# Fitting a helical minibinder to ribosomal protein bL9

How does a binder cover a greasy patch while satisfying the charged and polar groups beside it? This site on large ribosomal subunit protein bL9, from an unclassified Chloroflexota bacterium, poses that problem: leucines and alanines share a largely helical surface with glutamates and amides. The binder is an 81-residue minibinder that faces the site with two helices. All structures and binding outcomes here come from a prediction model, and none is measured experimentally.

Target sequence: MEILFIKDVPGVGKAGQTKNVADGYARNYLLPRNLAIIASPSAVKQAEALKLAAAKRDAETLQEAQLLANALNALQLKFTVKAGANDRLFGAITAADISERLEKEHQIHLDKRKLELDHPIKDLGERSIPVKLHPQVDAGVRVLVEREAA

Starting binder: SREALKRRLKKIAKQAHEKIQVGLFQLWAKLIKKLKKKLDDGKVTDDEYRDIKRKIKQKLLKKFNAGVAKHKIIIQRIENL

Predicted structure:
Amino acid sequence: MEILFIKDVPGVGKAGQTKNVADGYARNYLLPRNLAIIASPSAVKQAEALKLAAAKRDAETLQEAQLLANALNALQLKFTVKAGANDRLFGAITAADISERLEKEHQIHLDKRKLELDHPIKDLGERSIPVKLHPQVDAGVRVLVEREAA
Amino acid sequence: SREALKRRLKKIAKQAHEKIQVGLFQLWAKLIKKLKKKLDDGKVTDDEYRDIKRKIKQKLLKKFNAGVAKHKIIIQRIENL
């Protein structure tokens, strides 16, 4: 039986996919649970329309991520902190601190969880903090940590 | 020295580039926030919102790209001093 998935079924099919499956599986599991429908010409046409709409939405979010990436890649955040010997901070700079500084200095709202900072910054110097804004768009937030003048 | 001058000029160019690129994103965010409010107030339809948003986005991407190209030229000229 050829069916069209309307919901993802792990290991079996994805929403919008047409597939031949065993008649019993379709009749006793997929169809009664509204996980799929019979693949008619009209159902196939509707599935193609849904695929096109989803692709358009993904392209729009890609472009928006690129706008943010351009801004993030161009800027540098400067933190002036107290540090001890060995250029070690007495405290740390967290993803939350970076996100807050982006908002205060540049009016850029970035979810701190998107900053790929495994551990708070505890040393002076410059580093680029990776950010995945979209599956196809990465950015780097450059953070410069300088010693506070005495 | 010539190399110290080049470093100083590149720093100025990078700061100008940052201001332009961040400013374009801030403008985008401001315009979309204003457009979203019009959508929420019922002053534009969903189709109008998407169309206007697309047009703003295309215009700003063009300005972003022009800024990148200009910065590249400025850096090249500094290197040739």
């Amino acid at each position: 039986m050829e069916i069209l998935f309307i919901k993802d079924v792990p290991g079996v099919g994805k929403a919008g996919q047409t597939k031949n499956v065993a008649d019993g599986y379709a009749r006793n599991y997929l169809l009664p649970r509204n996980l799929a429908i019979i693949a008619s010409p009209s159902a196939v046409k509707q599935a193609e329309a849904l695929k096109l709409a989803a692709a358009k939405r993904d392209a729009e979010t890609l472009q928006e991520a690129q706008l943010l990436a351009n801004a993030l890649n161009a800027l540098q955040l400067k933190f002036t902190v107290k540090a001890g010997a060995n250029d070690r901070l007495f405290g740390a700079i967290t993803a939350a601190d970076i996100s807050e500084r982006l908002e205060k200095e540049h009016q850029i709202h970035l979810d701190k969880r998107k900053l790929e900072l495994d551990h708070p910054i505890k040393d002076l110097g410059e580093r680029s903090i990776p950010v995945k804004l979209h599956p196809q768009v990465d950015a780097g937030v450059r953070v410069l940590v300088e010693r506070e003048a005495a | 020295s010539r190399e110290a001058l080049k470093r100083r000029l590149k720093k100025i160019a990078k700061q100008a580039h940052e201001k332009i690129q961040v400013g374009l994103f801030q403008l985008w965010a401001k315009l979309i926030k204003k457009l979203k409010k019009k959508l929420d107030d019922g002053k534009v339809t969903d189709d109008e919102y998407r169309d206007i948003k697309r047009k703003i986005k295309q215009k700003l991407l063009k300005k972003f790209n022009a800024g990148v190209a200009k910065h590249k030229i400025i850096i090249q000229r500094i290197e040739n001093l």

Each mutant is built on the incumbent, the best design so far, and compared with it. Replacements are always in the binder.

## 1. Q26->S

Q26, on the binder's first helix, hydrogen-bonds to target Q107 and the backbone of target H106. Can serine stand in?

Prediction: Computed binding goes down, and Q26 stays. The mutant has no reliable modelled position, but serine is probably too short to reach those partners.

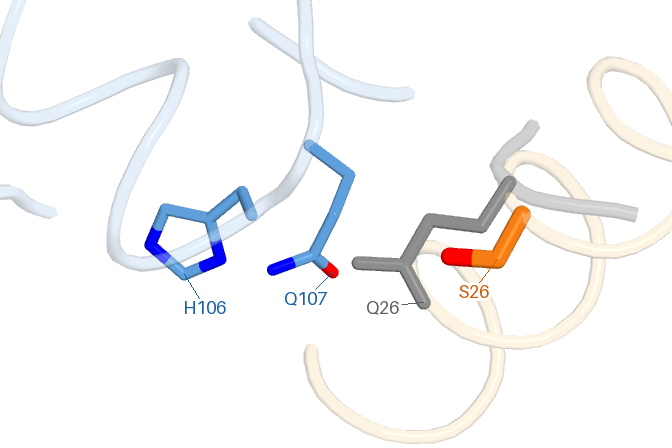
Q26->S overlaid on the earlier pose near target H106 and Q107, with the old side chain gray, the new one orange and target residues blue. Only one of the repeated predictions is pictured each time, with dashes for its possible hydrogen bonds; the text follows the consensus of the predictions, so the two can differ.

## 2. V22->I

V22, a turn away, rests against target L75 and H106. What does one more carbon do?

Prediction: The calculation disfavors isoleucine, so valine remains. The mutant's placement is uncertain, though space here may be tight.

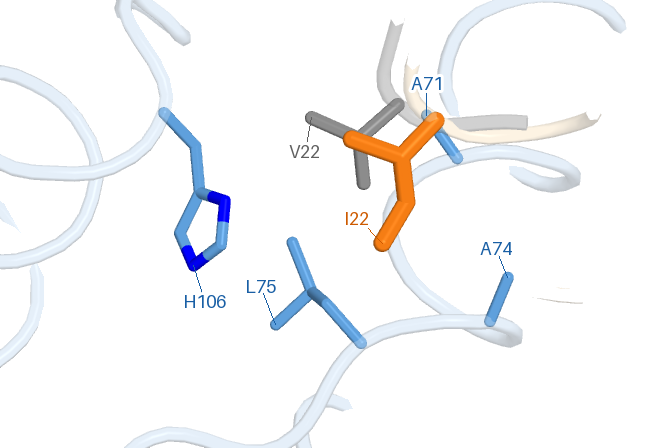
V22->I beside target A71, A74, L75 and H106.

## 3. F25->Y and K53->R

F25 on helix 1 lies among target L67, L68, A71 and I108, while K53 on helix 2 forms a salt bridge with target E64. How do two conservative replacements fare together?

Prediction: Predicted binding is improved, and this mutant becomes the incumbent. Y25 and R53 keep the same partners, so the contacts do not explain the gain, and neither replacement can be credited alone.

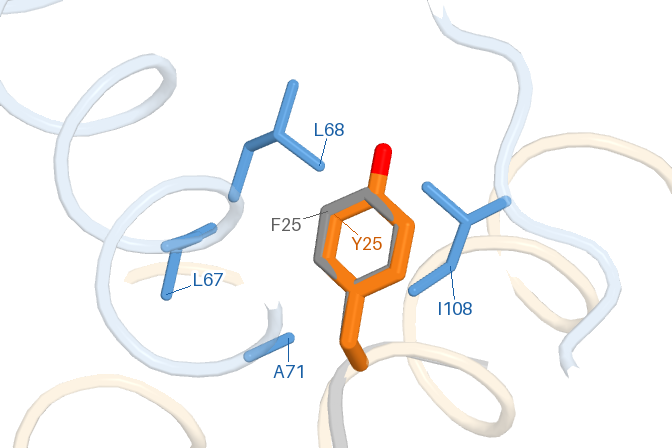
F25->Y among target L67, L68, A71 and I108.

## 4. V22->L

Can leucine, which branches farther from the backbone, take over valine's contacts with target L75 and H106?

Prediction: This mutant is expected to be a weaker binder and is set aside. The model cannot place it with confidence, but extra bulk is again a plausible cause.

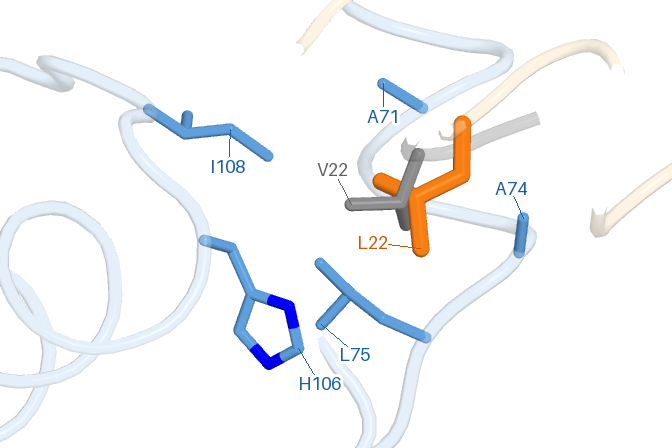
V22->L near target A71, L75, H106 and I108.

## 5. R50->Q

R50 on helix 2 has no consistent contact with the target. Does removing its charge matter?

Prediction: Predicted binding is essentially unchanged, and R50 stays. Glutamine finds no lasting partner either, suggesting that the position contributes little in this design.

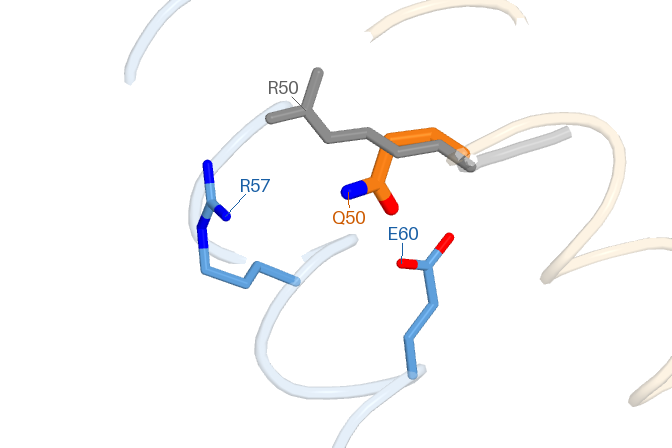
R50->Q with target R57 and E60.

## 6. E18->Y

E18 on helix 1 leans against target A74 and L75. Would an aromatic ring suit these nonpolar neighbors?

Prediction: Tyrosine comes out behind in the prediction, so E18 is kept. No dependable pose emerges, but a rigid ring may fit less easily than glutamate's flexible chain.

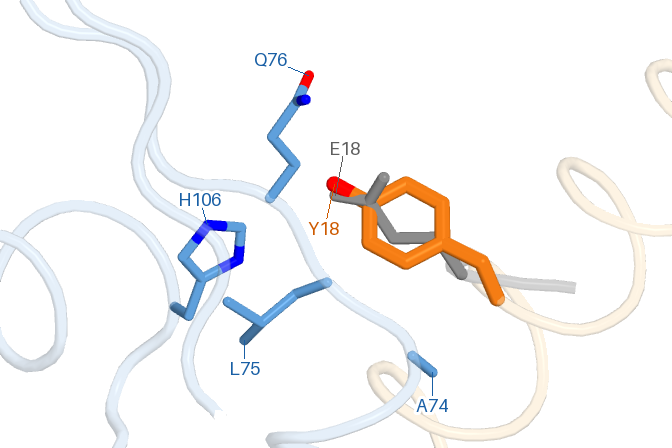
E18->Y near target A74, L75, Q76 and H106.

## 7. E18->L and Y25->W

E18 touches target A74 and L75, and Y25 covers target L67, L68, A71 and I108. What if both become more hydrophobic?

Prediction: Computed binding drops sharply, and neither replacement is kept. The modelled complex is unreliable. Tryptophan may crowd the central patch, but its effect cannot be separated from leucine's.

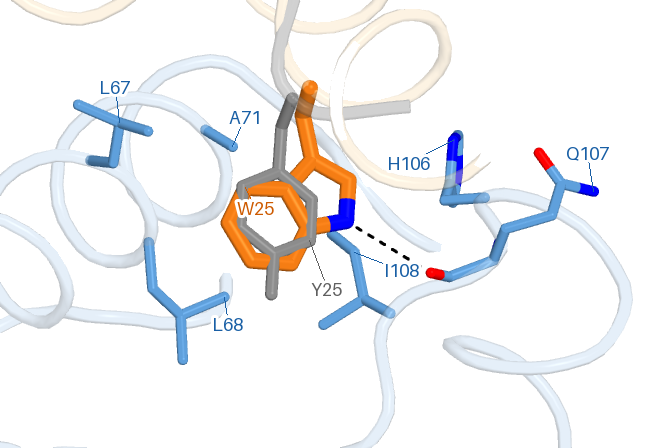
Y25->W among target L67, L68, A71 and I108.

## 8. L61->S

L61 on helix 2 sits against target Q63 and L67. What happens with a small polar side chain there?

Prediction: Computed binding holds about level, and L61 stays. Serine only grazes target L67, and binder W28 loses contact with target E64. These losses carry no evident cost, so the leucine may be dispensable in this design.

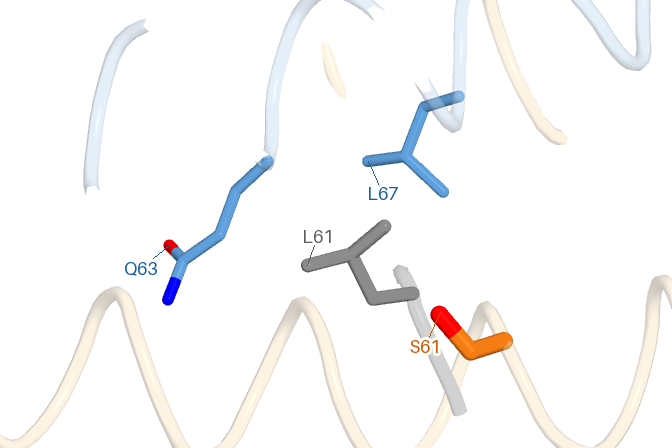
L61->S beside target Q63 and L67.

## 9. V22->N

Can a polar side chain of similar size replace valine against target L75 and H106?

Prediction: The calculation strongly disfavors asparagine, and V22 remains. The geometry is uncertain, but a likely cost is stripping water from an amide beside a leucine side chain that offers no hydrogen bond in return.

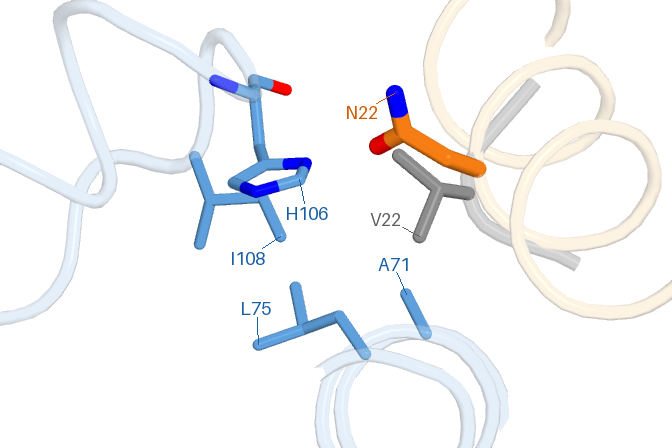
V22->N near target A71, L75, H106 and I108.

## 10. V22->I

V22 still meets target L75 and H106. How does isoleucine fare now that the binder carries Y25 and R53?

Prediction: Predicted binding is again reduced, so valine is kept. I22 touches target A74 and L75 but not H106, while binder E18 loses target L75 and binder F64 loses target L67. The extra carbon may nudge the whole binder out of its seat.

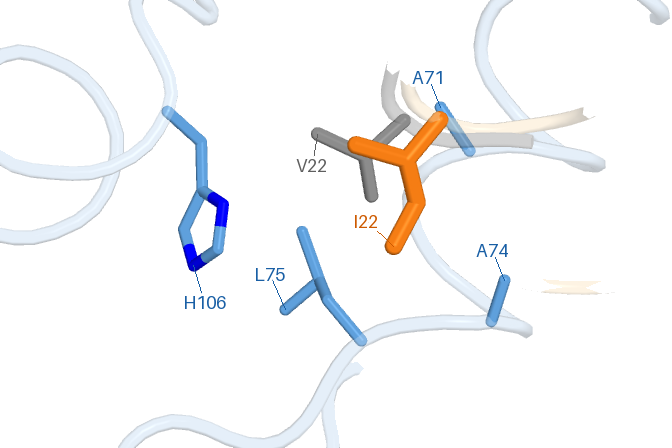
V22->I with target A71, A74, L75 and H106.

## 11. F64->Y

F64 on helix 2 lies against target L67 and N70. What does adding a hydroxyl to its ring do?

Prediction: The mutant comes out behind in the prediction and is dropped. Y64 hydrogen-bonds to target N70 but leaves L67. Binder E18 also parts from target L75, and binder V22 from target H106, so the new bond probably fails to repay the lost packing.

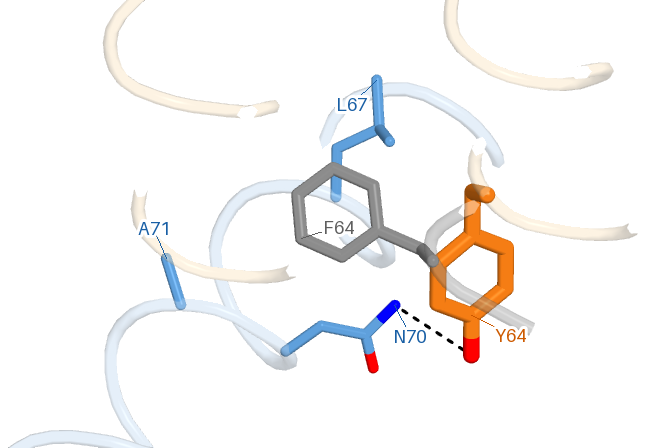
F64->Y near target L67, N70 and A71.

## 12. E18->W and L61->F

E18 contacts target A74 and L75, and L61 contacts target Q63 and L67. What comes of placing an aromatic ring at each?

Prediction: This is expected to be a much weaker binder, and the incumbent stands. With no trustworthy structure, crowding is only a guess, and either ring could be responsible.

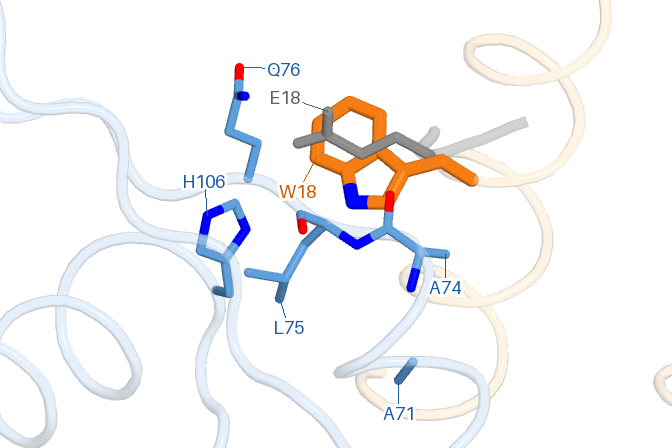
E18->W near target A71, A74, L75, Q76 and H106.

## 13. K57->T

Binder K57, on helix 2, lies along target Q63 and E64 and forms a salt bridge with the latter. How does a short, neutral side chain compare?

Prediction: Computed binding rises sharply, making this the new incumbent. T57 gives up the salt bridge but still touches target Q63 and E64, and adds L67. Binder R50 and R54 now both form salt bridges with target E60. The shorter side chain may let helix 2 settle closer, bringing those arginines within reach.

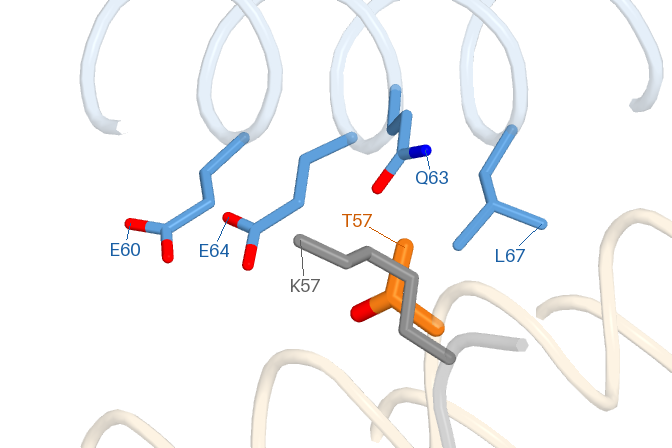
K57->T among target E60, Q63, E64 and L67.

## 14. R53->N

R53 pairs its positive charge with target E64. Can a neutral amide do the job?

Prediction: Predicted binding is reduced, and R53 stays. N53 only brushes target E64, and binder R54 loses its hold on target E60. Arginine's length and charge probably help anchor this part of the helix.

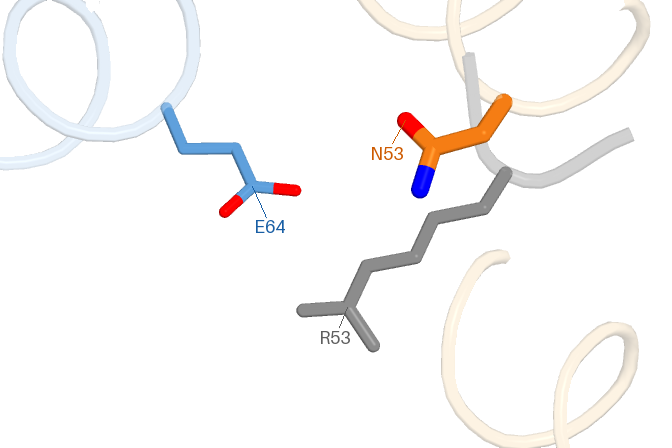
R53->N beside target E64.

## 15. W28->A and L61->M

W28 on helix 1 covers target E64 and L67, while L61 now touches target Q63, Q66 and L67. What if the first shrinks and the second becomes more flexible?

Prediction: The pair is strongly disfavored by the calculation, and neither is kept. A28 hardly reaches target L67, M61 loses target Q63, and binder F64 slips off target L67. Removing the large ring is the likelier cause, though no mutant tests that alone.

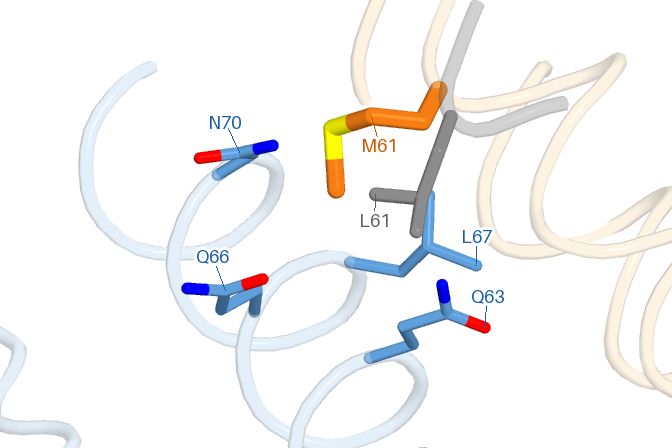
L61->M near target Q63, Q66, L67 and N70.

## 16. F64->S

F64 rests on target L67 and N70. What happens when serine takes the ring's place?

Prediction: The mutant comes out ahead in the prediction and becomes the incumbent. Binder S64 and N65 both hydrogen-bond to target N70, binder Q21 settles against it, and binder H17 reaches target A74. Some contacts lapse, including binder R54's salt bridge to target E60 and binder T57's contact with target L67. Since tyrosine also bonds to N70, serine's advantage probably lies in its small size, which lets its neighbors approach.

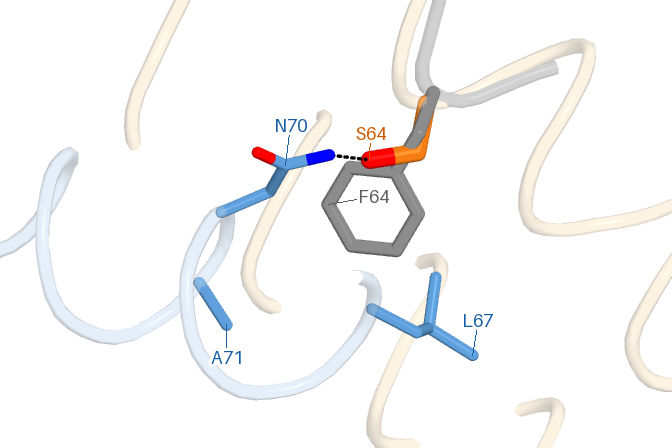
F64->S near target L67, N70 and A71.

## 17. N65->S

N65 on helix 2 hydrogen-bonds to target N70. How does a second serine fare here?

Prediction: Predicted binding is about the same, so N65 stays. S65 scarcely meets target N70, while binder R54 regains its salt bridge with target E60. The two changes may offset each other.

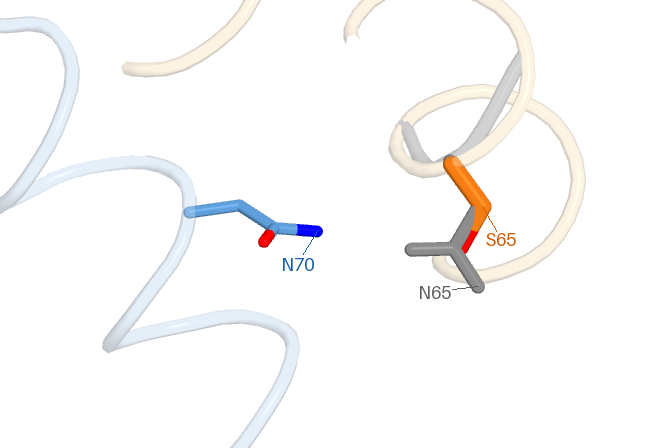
N65->S beside target N70.

## What this target wants

The best design in the prediction is mutant 16, which carries F25->Y, K53->R, K57->T and F64->S. Its computed binding is far better than that of the start, and its interface is modelled with confidence.

Final binder: SREALKRRLKKIAKQAHEKIQVGLYQLWAKLIKKLKKKLDDGKVTDDEYRDIRRKITQKLLKKSNAGVAKHKIIIQRIENL

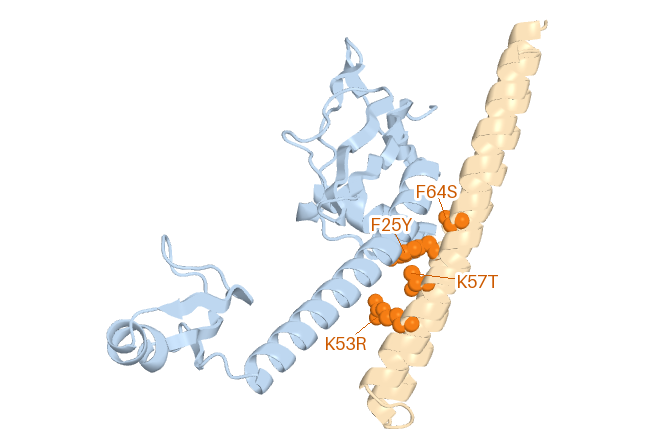
The final complex, with the target pale blue, the binder pale orange and the side chains that differ from the start as orange spheres.

On helix 1, the predictions favor a close fit to the nonpolar patch. Binder Y25 lays an aromatic ring over target L67, L68, A71 and I108, W28 covers target E64 and L67, and a compact V22 meets target L75 and H106. At the edges, flexible E18 lies on target A74 and L75, and Q26 has the reach to hydrogen-bond with the target loop at H106 and Q107.

On helix 2, they favor arginines facing the target's glutamates, especially binder R53 opposite target E64, along with small polar residues: T57 by target Q63 and E64, and S64 by target N70. Binder positions 61 and 65 each tolerate serine in the designs tested.

The predictions argue against a larger or polar residue at binder position 22, short side chains at 26 and 53, and tyrosine at 18 or 64. Tryptophan at 18 or 25 and alanine at 28 also look risky, though each appears only alongside another replacement.